# Substitutions in a minibinder against MbtK

The target is the lysine N-acyltransferase MbtK from an unclassified Streptomyces, or possibly one domain of it.

Target sequence: MRTMTAGIGALTLRPLDPLTDAELVHGWLTHPRATGPERALRLVDVERACMRTAADPHRAAFLGLHDGVPAFLVETSVTAHREAPGGHPAEPGDLGLRFTLAPDAPAGRGFAGAALTATLAHLFADPAVRRIVAAPRPGDPAGPALHAALGFVPASGRAGEGAPPRLCTRERFEEAVFA

The site spans helices and loops, with exposed hydrophobic side chains among charged ones. A 66-residue minibinder meets it mainly through its second helix, helped by a loop and its third helix.

Starting binder sequence: DRYEALRATMERAIEAVRAAVARPGSPDREETLERLELLLEMFDYFYERGDPRPDSVFRRFLDLLR

Predicted starting complex, target first:
């Protein structure tokens, strides 16, 4: 039984529009409740990042909509074309993920879990995507317990300094959702 | 063509703003200049992709000049 999204409402993803969405994202990152270094970002800094992502064939961004209202941001990058995050060796089919909740998104782990589940389902719909790579970052709305519940495990190896990235294969995600 | 005409207009406006930012005592227009330059990049990006929105980019460009 898949009850993680029961009663949450409709969750959909659409591509981030670099022309119209940067102000919204800037407001999220600089929100009074935000605690990260992104609070100092100027609007033009966010606009440039959105455009850089749109123009890069190895990066993508999506807005997550909760009943049609923007509620989370998904950012991806093809890891095989970049240095491995946190020093972990990249493999073909790796896709880096950065997941951000809107500050006014529904509270509690139920919504974050539903949003991340919808995100992984969306990303794994592309058969070229074999493994999602989540680099550690401060204030990540998906804490370790939620990541583990969806099939993420810490990477192992000696290439990096600090906390290892977390890895989720398609098979582990499918087991977590259908188990 | 229309793309070239609009683009030339944007470039001329950017040059005028760049000259204004260089003067002492100008308002803090450096961020505005960066945004105008980025809108020109977006204009080209949407045009090259066949997106119908270069007009929307140009309109936002004009709004920012005000």
């Amino acid at each position: 039984m898949r009850t993680m999204t029961a009663g949450i409402g409709a969750l959909t993803l659409r591509p981030l529009d670099p022309l119209t969405d940067a102000e919204l994202v800037h407001g999220w990152l600089t929100h009074p409740r935000a605690t990260g270094p992104e609070r100092a970002l100027r609007l033009v800094d966010v606009e440039r990042a959105c455009m850089r992502t749109a123009a890069d064939p190895h990066r993508a961004a999506f807005l997550g909509l909760h009943d049609g209202v923007p509620a989370f941001l998904v950012e991806t990058s093809v890891t095989a074309h970049r240095e491995a995050p946190g020093g972990h060796p990249a493999e073909p089919g790796d896709l880096g993920l950065r997941f951000t909740l809107a500050p006014d998104a529904p509270a509690g782990r139920g919504f974050a879990g539903a949003a991340l589940t919808a995100t992984l389902a969306h990303l794994f719909a592309d058969p070229a995507v074999r493994r999602i790579v989540a680099a550690p970052r401060p204030g990540d709305p998906a804490g370790p317990a939620l990541h583990a519940a969806l099939g993420f495990v810490p990477a192992s190896g000696r290439a990096g300094e600090g906390a290892p990235p977390r890895l989720c294969t398609r098979e582990r995600f499918e087991e977590a959702v259908f188990a | 063509d229309r793309y070239e005409a609009l683009r030339a207009t944007m470039e001329r406006a950017i040059e005028a703003v760049r000259a204004a930012v260089a003067r002492p005592g100008s308002p803090d227009r450096e961020e505005t200049l960066e945004r105008l330059e980025l809108l020109l990049e977006m204009f080209d990006y949407f045009y090259e992709r066949g997106d119908p929105r270069p007009d929307s980019v140009f309109r936002r460009f004009l709004d920012l000049l005000r």

All structures and outcomes here come from computation, and none from experiment. Each variant is made from the running best, initially the starting binder, and compared with it.

## M42F

Binder M42, in helix 2, rests against target P18, L19 and M51. What happens when it becomes phenylalanine?

Predicted binding is about the same, so methionine stays. F42 touches the same residues, while binder Y45 loses its packing against target A54 and binder F46 leaves target L19. The ring appears to fit without adding anything overall.

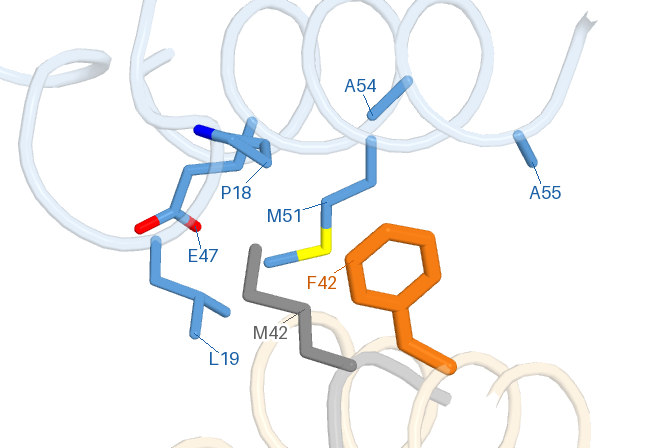
M42F near target P18, L19 and M51, with the old side chain gray, the new one orange and target residues blue. Each close-up shows one of several predicted models, with close polar atoms joined by dashes; the discussion ignores those that don't recur across predictions.

## E34N

In helix 2, binder E34 forms salt bridges with target R42 and R48 and lies against V44. How does asparagine fare here?

The variant is predicted to bind far worse and is dropped. It has no reliable modelled position on the target, but a shorter, neutral side chain presumably cannot replace a carboxylate between arginines.

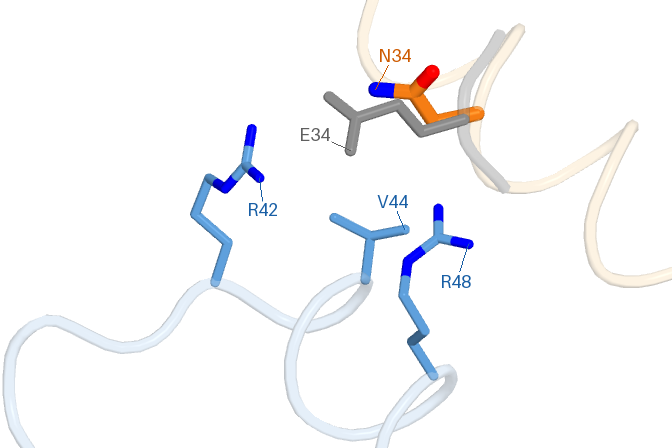
E34N with target R42, V44 and R48.

## E34V

What if binder E34, which pairs with those target arginines and touches V44, becomes valine?

This is also predicted to impair binding greatly, and glutamate remains. Again the binder cannot be placed with confidence. Any hydrophobic contact valine might offer seems a poor exchange for the salt bridges.

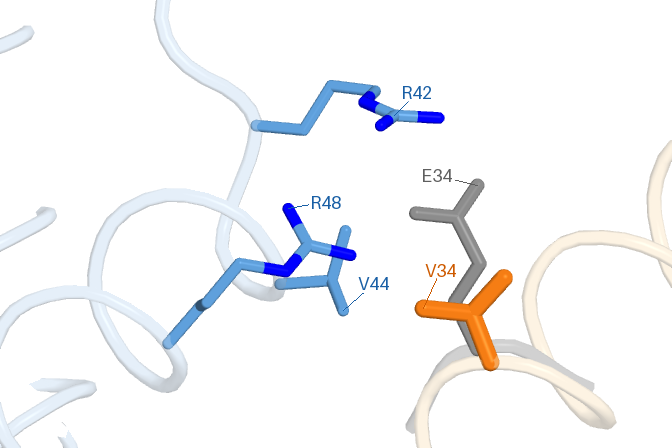
E34V beside target R42, V44 and R48.

## M42I

How does isoleucine compare with binder M42 against target P18, L19 and M51?

It is predicted to bind worse and is not kept. I42 touches only target M51. Branched close to the backbone, isoleucine probably lacks the reach of methionine or phenylalanine.

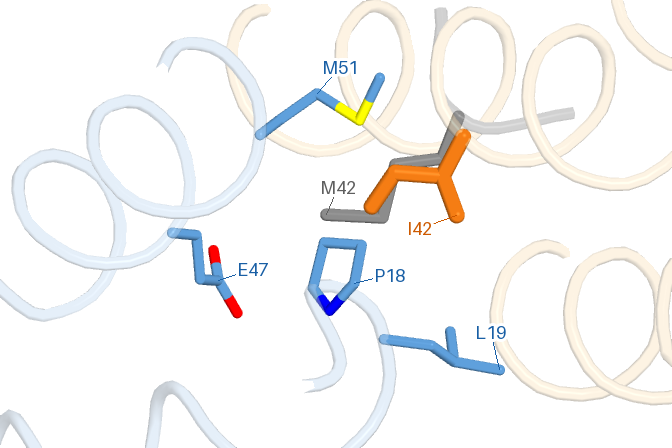
M42I among target P18, L19, E47 and M51.

## E31I and R35D

In helix 2, binder E31 touches target R42 and V44, while binder R35 touches target V44 and pairs with E47. What follows from making them isoleucine and aspartate?

The pair is predicted to impair binding severely and is discarded. No dependable bound arrangement emerges. Aspartate could repel target E47, and isoleucine removes a polar group, but their effects cannot be separated.

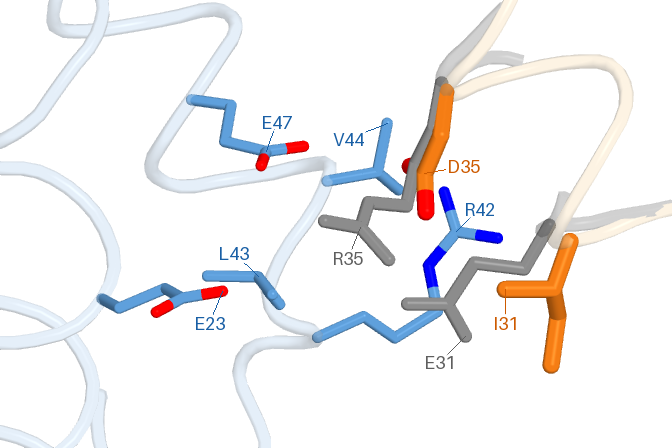
E31I and R35D laid onto the earlier design's pose, near target R42, V44 and E47.

## S56R and V57A

In helix 3, binder S56 grazes target L19 and binder V57 sits against it. What do arginine at 56 and alanine at 57 do?

Together they are predicted to improve binding, and this becomes the running best. R56 forms a salt bridge with target D17 and lies along L19, which binder A57 only brushes. Binder E31 also gains hydrogen bonds to the backbone of target L43 and V44. Arginine's long stem and charged tip plausibly suit a leucine beside an acid, though neither substitution is tested alone.

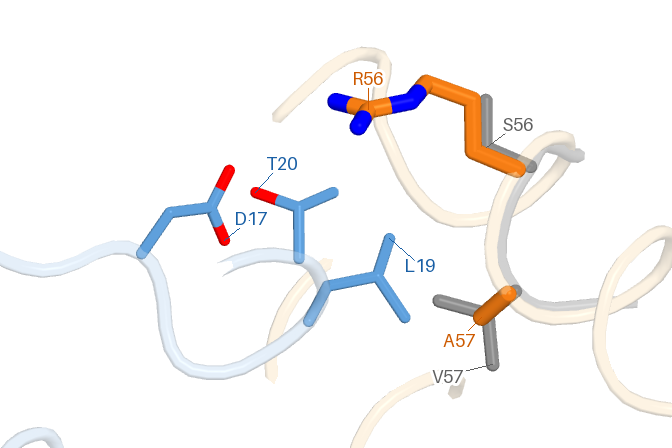
S56R and V57A with target D17, L19 and T20.

## R60K and L64V

Also in helix 3, binder R60 touches target L19 and hydrogen-bonds to its backbone, whereas binder L64 makes no lasting contact. How do lysine and valine, respectively, compare?

The variant is predicted to bind better, so both substitutions are carried forward. K60 keeps the backbone bond and adds a salt bridge to target E23, while V64 still has no steady contact. The new charge pair may explain the gain, but an indirect effect of V64 is possible.

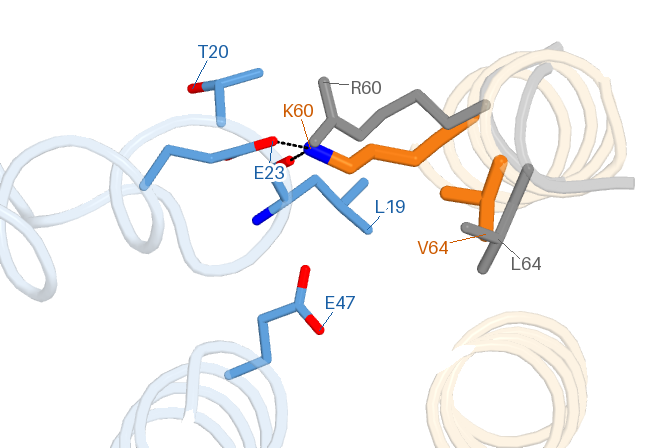
R60K and L64V shown with target L19, T20, E23 and E47.

## E31W and R56M

Binder E31 now touches target R42 and V44 and bonds to the backbone of L43 and V44, and binder R56 engages target D17 and L19. What comes of tryptophan at 31 with methionine at 56?

This variant is predicted to bind much worse and is set aside. W31 only skims target R42, and binder M56 scarcely meets target L19. Binder R35 also loses target L43, and binder K60 its bridge to target E23. Removing polar links at both positions probably loosens the interface.

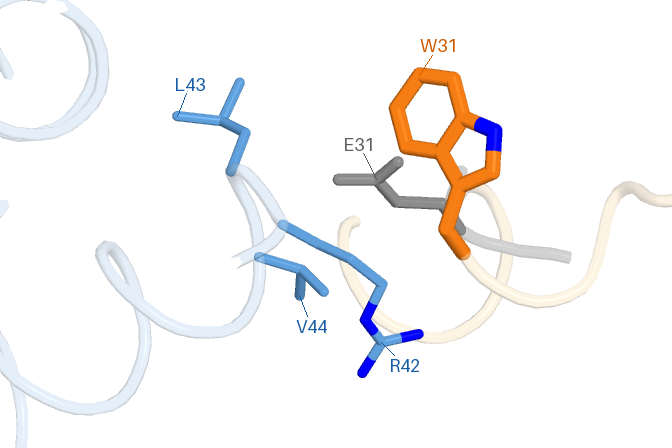
E31W near target R42, L43 and V44.

## E31N and L39P

Binder E31 holds the target backbone at L43 and V44, and binder L39, in helix 2, lightly touches target L19. What if they become asparagine and proline?

The substitutions are predicted to impair binding heavily, and neither is kept. Neither new residue contacts the target steadily, and binder K60 loses its bridge to target E23. Asparagine may be too short, proline may distort the middle of the helix, or both.

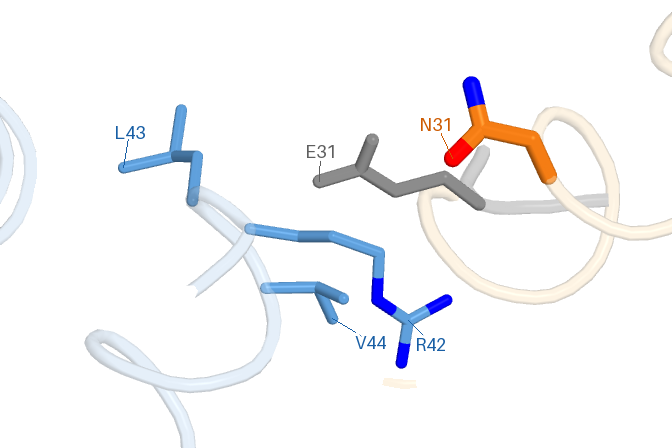
E31N with target R42, L43 and V44.

## E31K

What does reversing the charge of binder E31, next to target R42, L43 and V44, do on its own?

Lysine is predicted to impair binding, so the running best stands. K31 has no stable contact, and binder R35 comes away from target L43. Lysine cannot accept hydrogen bonds from backbone NH groups, and target R42 may repel it.

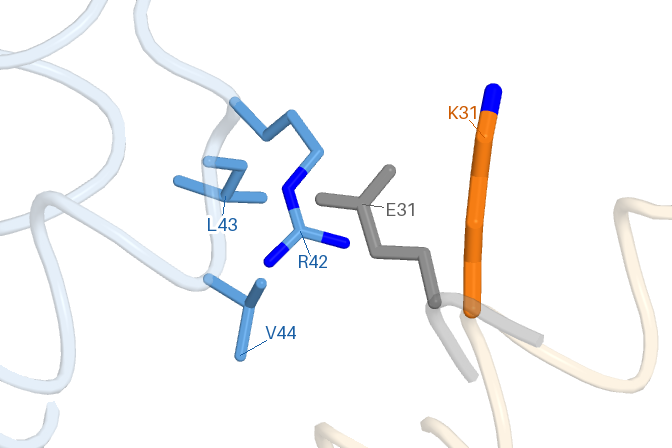
E31K beside target R42, L43 and V44.

## E31D and L39Q

Binder E31 bonds to the backbone of target L43 and V44, while binder L39 grazes target L19. How do aspartate at 31 and glutamine at 39 fare?

The variant is predicted to bind worse and is dropped. D31 forms a salt bridge with target R42 but lacks the backbone bonds. Binder Q39 brushes target L19 and E47, and binder E41 gains contact with target M51. The shorter acid may fail to reach the backbone, although Q39 could share responsibility.

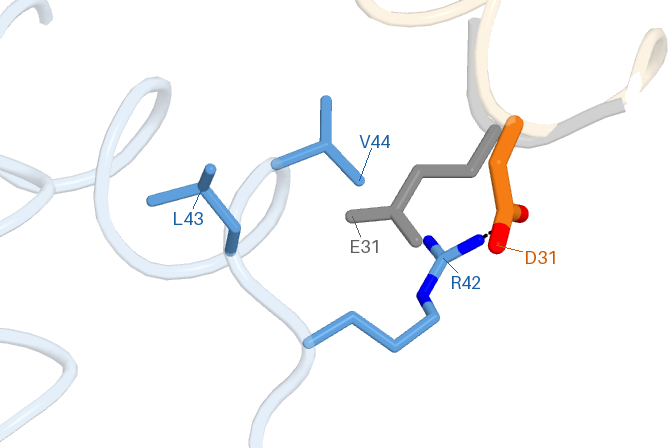
E31D near target R42, L43 and V44.

## M42Y

What changes when tyrosine replaces binder M42 against target P18, L19 and M51?

Predicted binding hardly moves, and methionine is retained. Y42 keeps those contacts, but binder Y45 loses target M51, and binder F46 and A57 lose target L19. Like phenylalanine, it seems to cover the patch at its neighbours' expense.

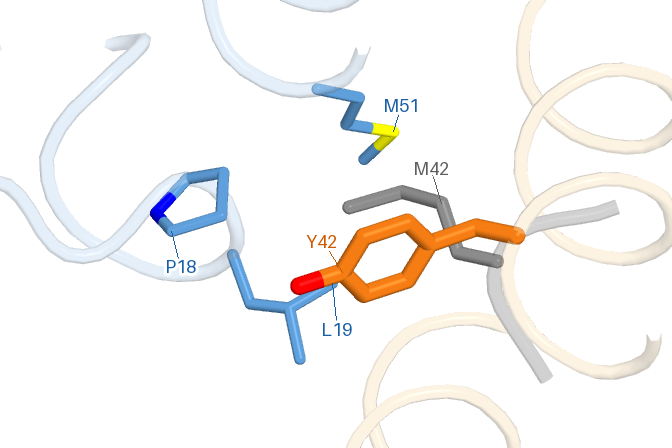
M42Y with target P18, L19 and M51.

## Y45E and F46L

Late in helix 2, binder Y45 lies against target M51 and A55, and binder F46 against target L19. What happens with glutamate and leucine in their places?

Binding is predicted to be essentially unchanged, and the pair is not adopted. Both new side chains only graze the former partners, while binder E41 gains contact with target M51. Either the rings contribute little or the new contact compensates.

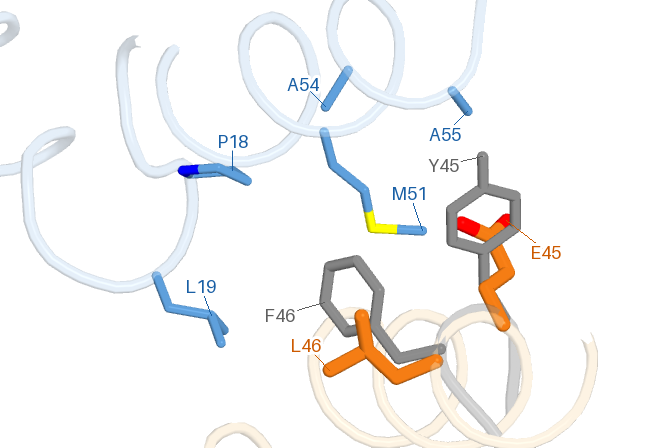
Y45E and F46L near target L19, M51 and A55.

## E31L

Binder E31 both touches target R42 and V44 and bonds to the nearby backbone. How does leucine do here?

It is predicted to bind far worse and is discarded. L31 still rests on target V44, but its side chain cannot form hydrogen bonds, suggesting that hydrophobic contact alone is insufficient. The contacts do not explain why it costs more than lysine.

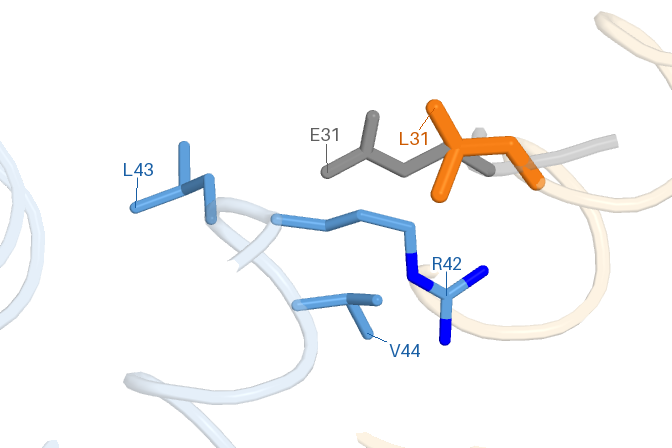
E31L beside target R42, L43 and V44.

## E31Q

And what if glutamine replaces binder E31, alongside target R42 and the backbone of L43 and V44?

Predicted binding stays level, so E31 remains. Q31 preserves the backbone hydrogen bonds and the contact with target V44. As glutamine is neutral and matches glutamate in length, reach and hydrogen bonding appear to matter more than negative charge.

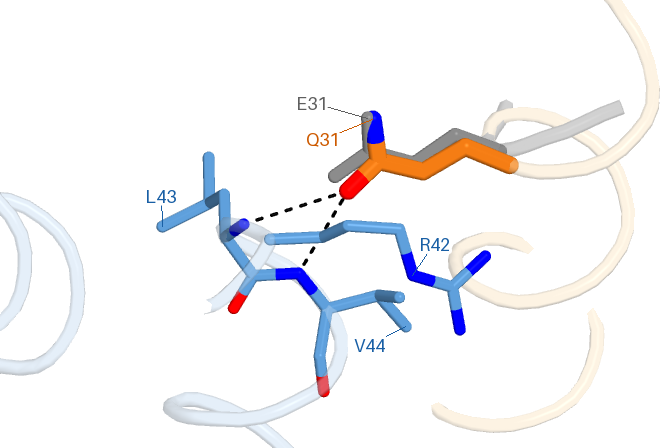
E31Q with target R42, L43 and V44.

## Y45P

What results from putting proline in place of binder Y45, which touches target M51 and A55?

The substitution is predicted to improve binding and joins the running best. P45 itself only brushes target A55. However, binder L39 and F46 now meet target M51, and binder R49 hydrogen-bonds to the backbone of target A54. Binder M42 gives up target P18 and L19, and binder F46 also leaves that leucine. Proline may reshape the end of helix 2, letting its neighbours settle around target M51.

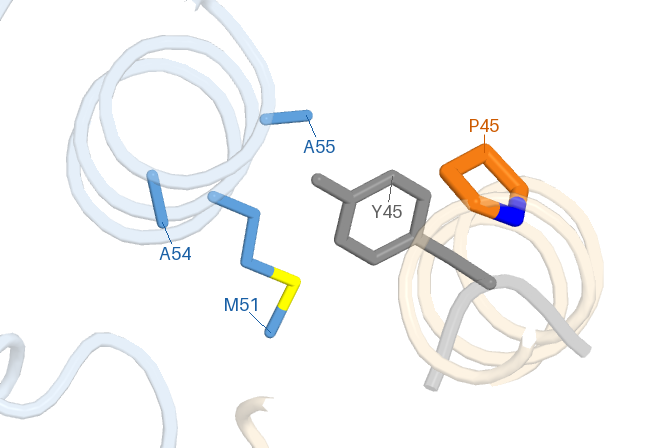
Y45P near target M51, A54 and A55.

## The design with Y45P, S56R, V57A, R60K and L64V

The overall best carries these five substitutions. It is predicted to bind far better than the starting binder, with a confidently modelled interface.

Final binder sequence: DRYEALRATMERAIEAVRAAVARPGSPDREETLERLELLLEMFDPFYERGDPRPDRAFRKFLDVLR

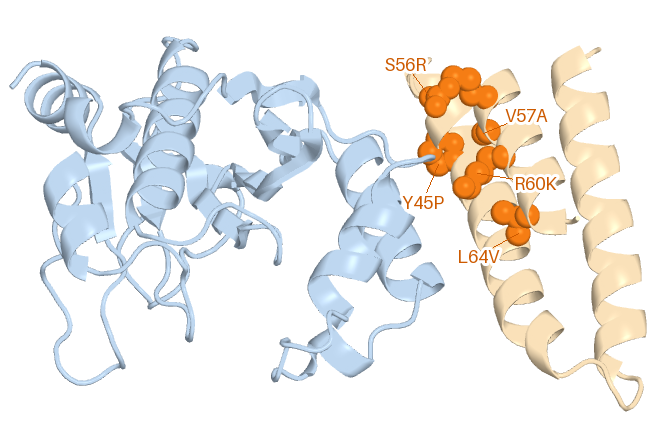
The whole final complex, with the target pale blue, the binder pale orange and side chains that differ from the start as orange spheres.

## What does this target want from a binder?

The predictions favor polar anchors on helix 2. Binder position 31 does best with glutamate or glutamine, long enough to accept hydrogen bonds from the backbone of target L43 and V44. Position 34 favors glutamate between target R42 and R48. In the final model, binder R35 also pairs with target E23 and E47, and binder E41 with target R52.

Hydrophobic binder residues at 38, 39, 42 and 46 surround target M51, an arrangement apparently helped by proline at 45. Binder R49 reaches the backbone of target A54, and binder P52 covers target P18 and L19. On helix 3, the favored variants have long, positive side chains: R56 meets target D17 and L19, and binder K60 bonds to that leucine's backbone. Each was tested only alongside another substitution.

The predictions argue against hydrophobic or positive residues at binder position 31, and less certainly against shorter polar ones. They also disfavor losing the acid at 34 or placing isoleucine at 42, where aromatic rings are tolerated but bring no predicted gain.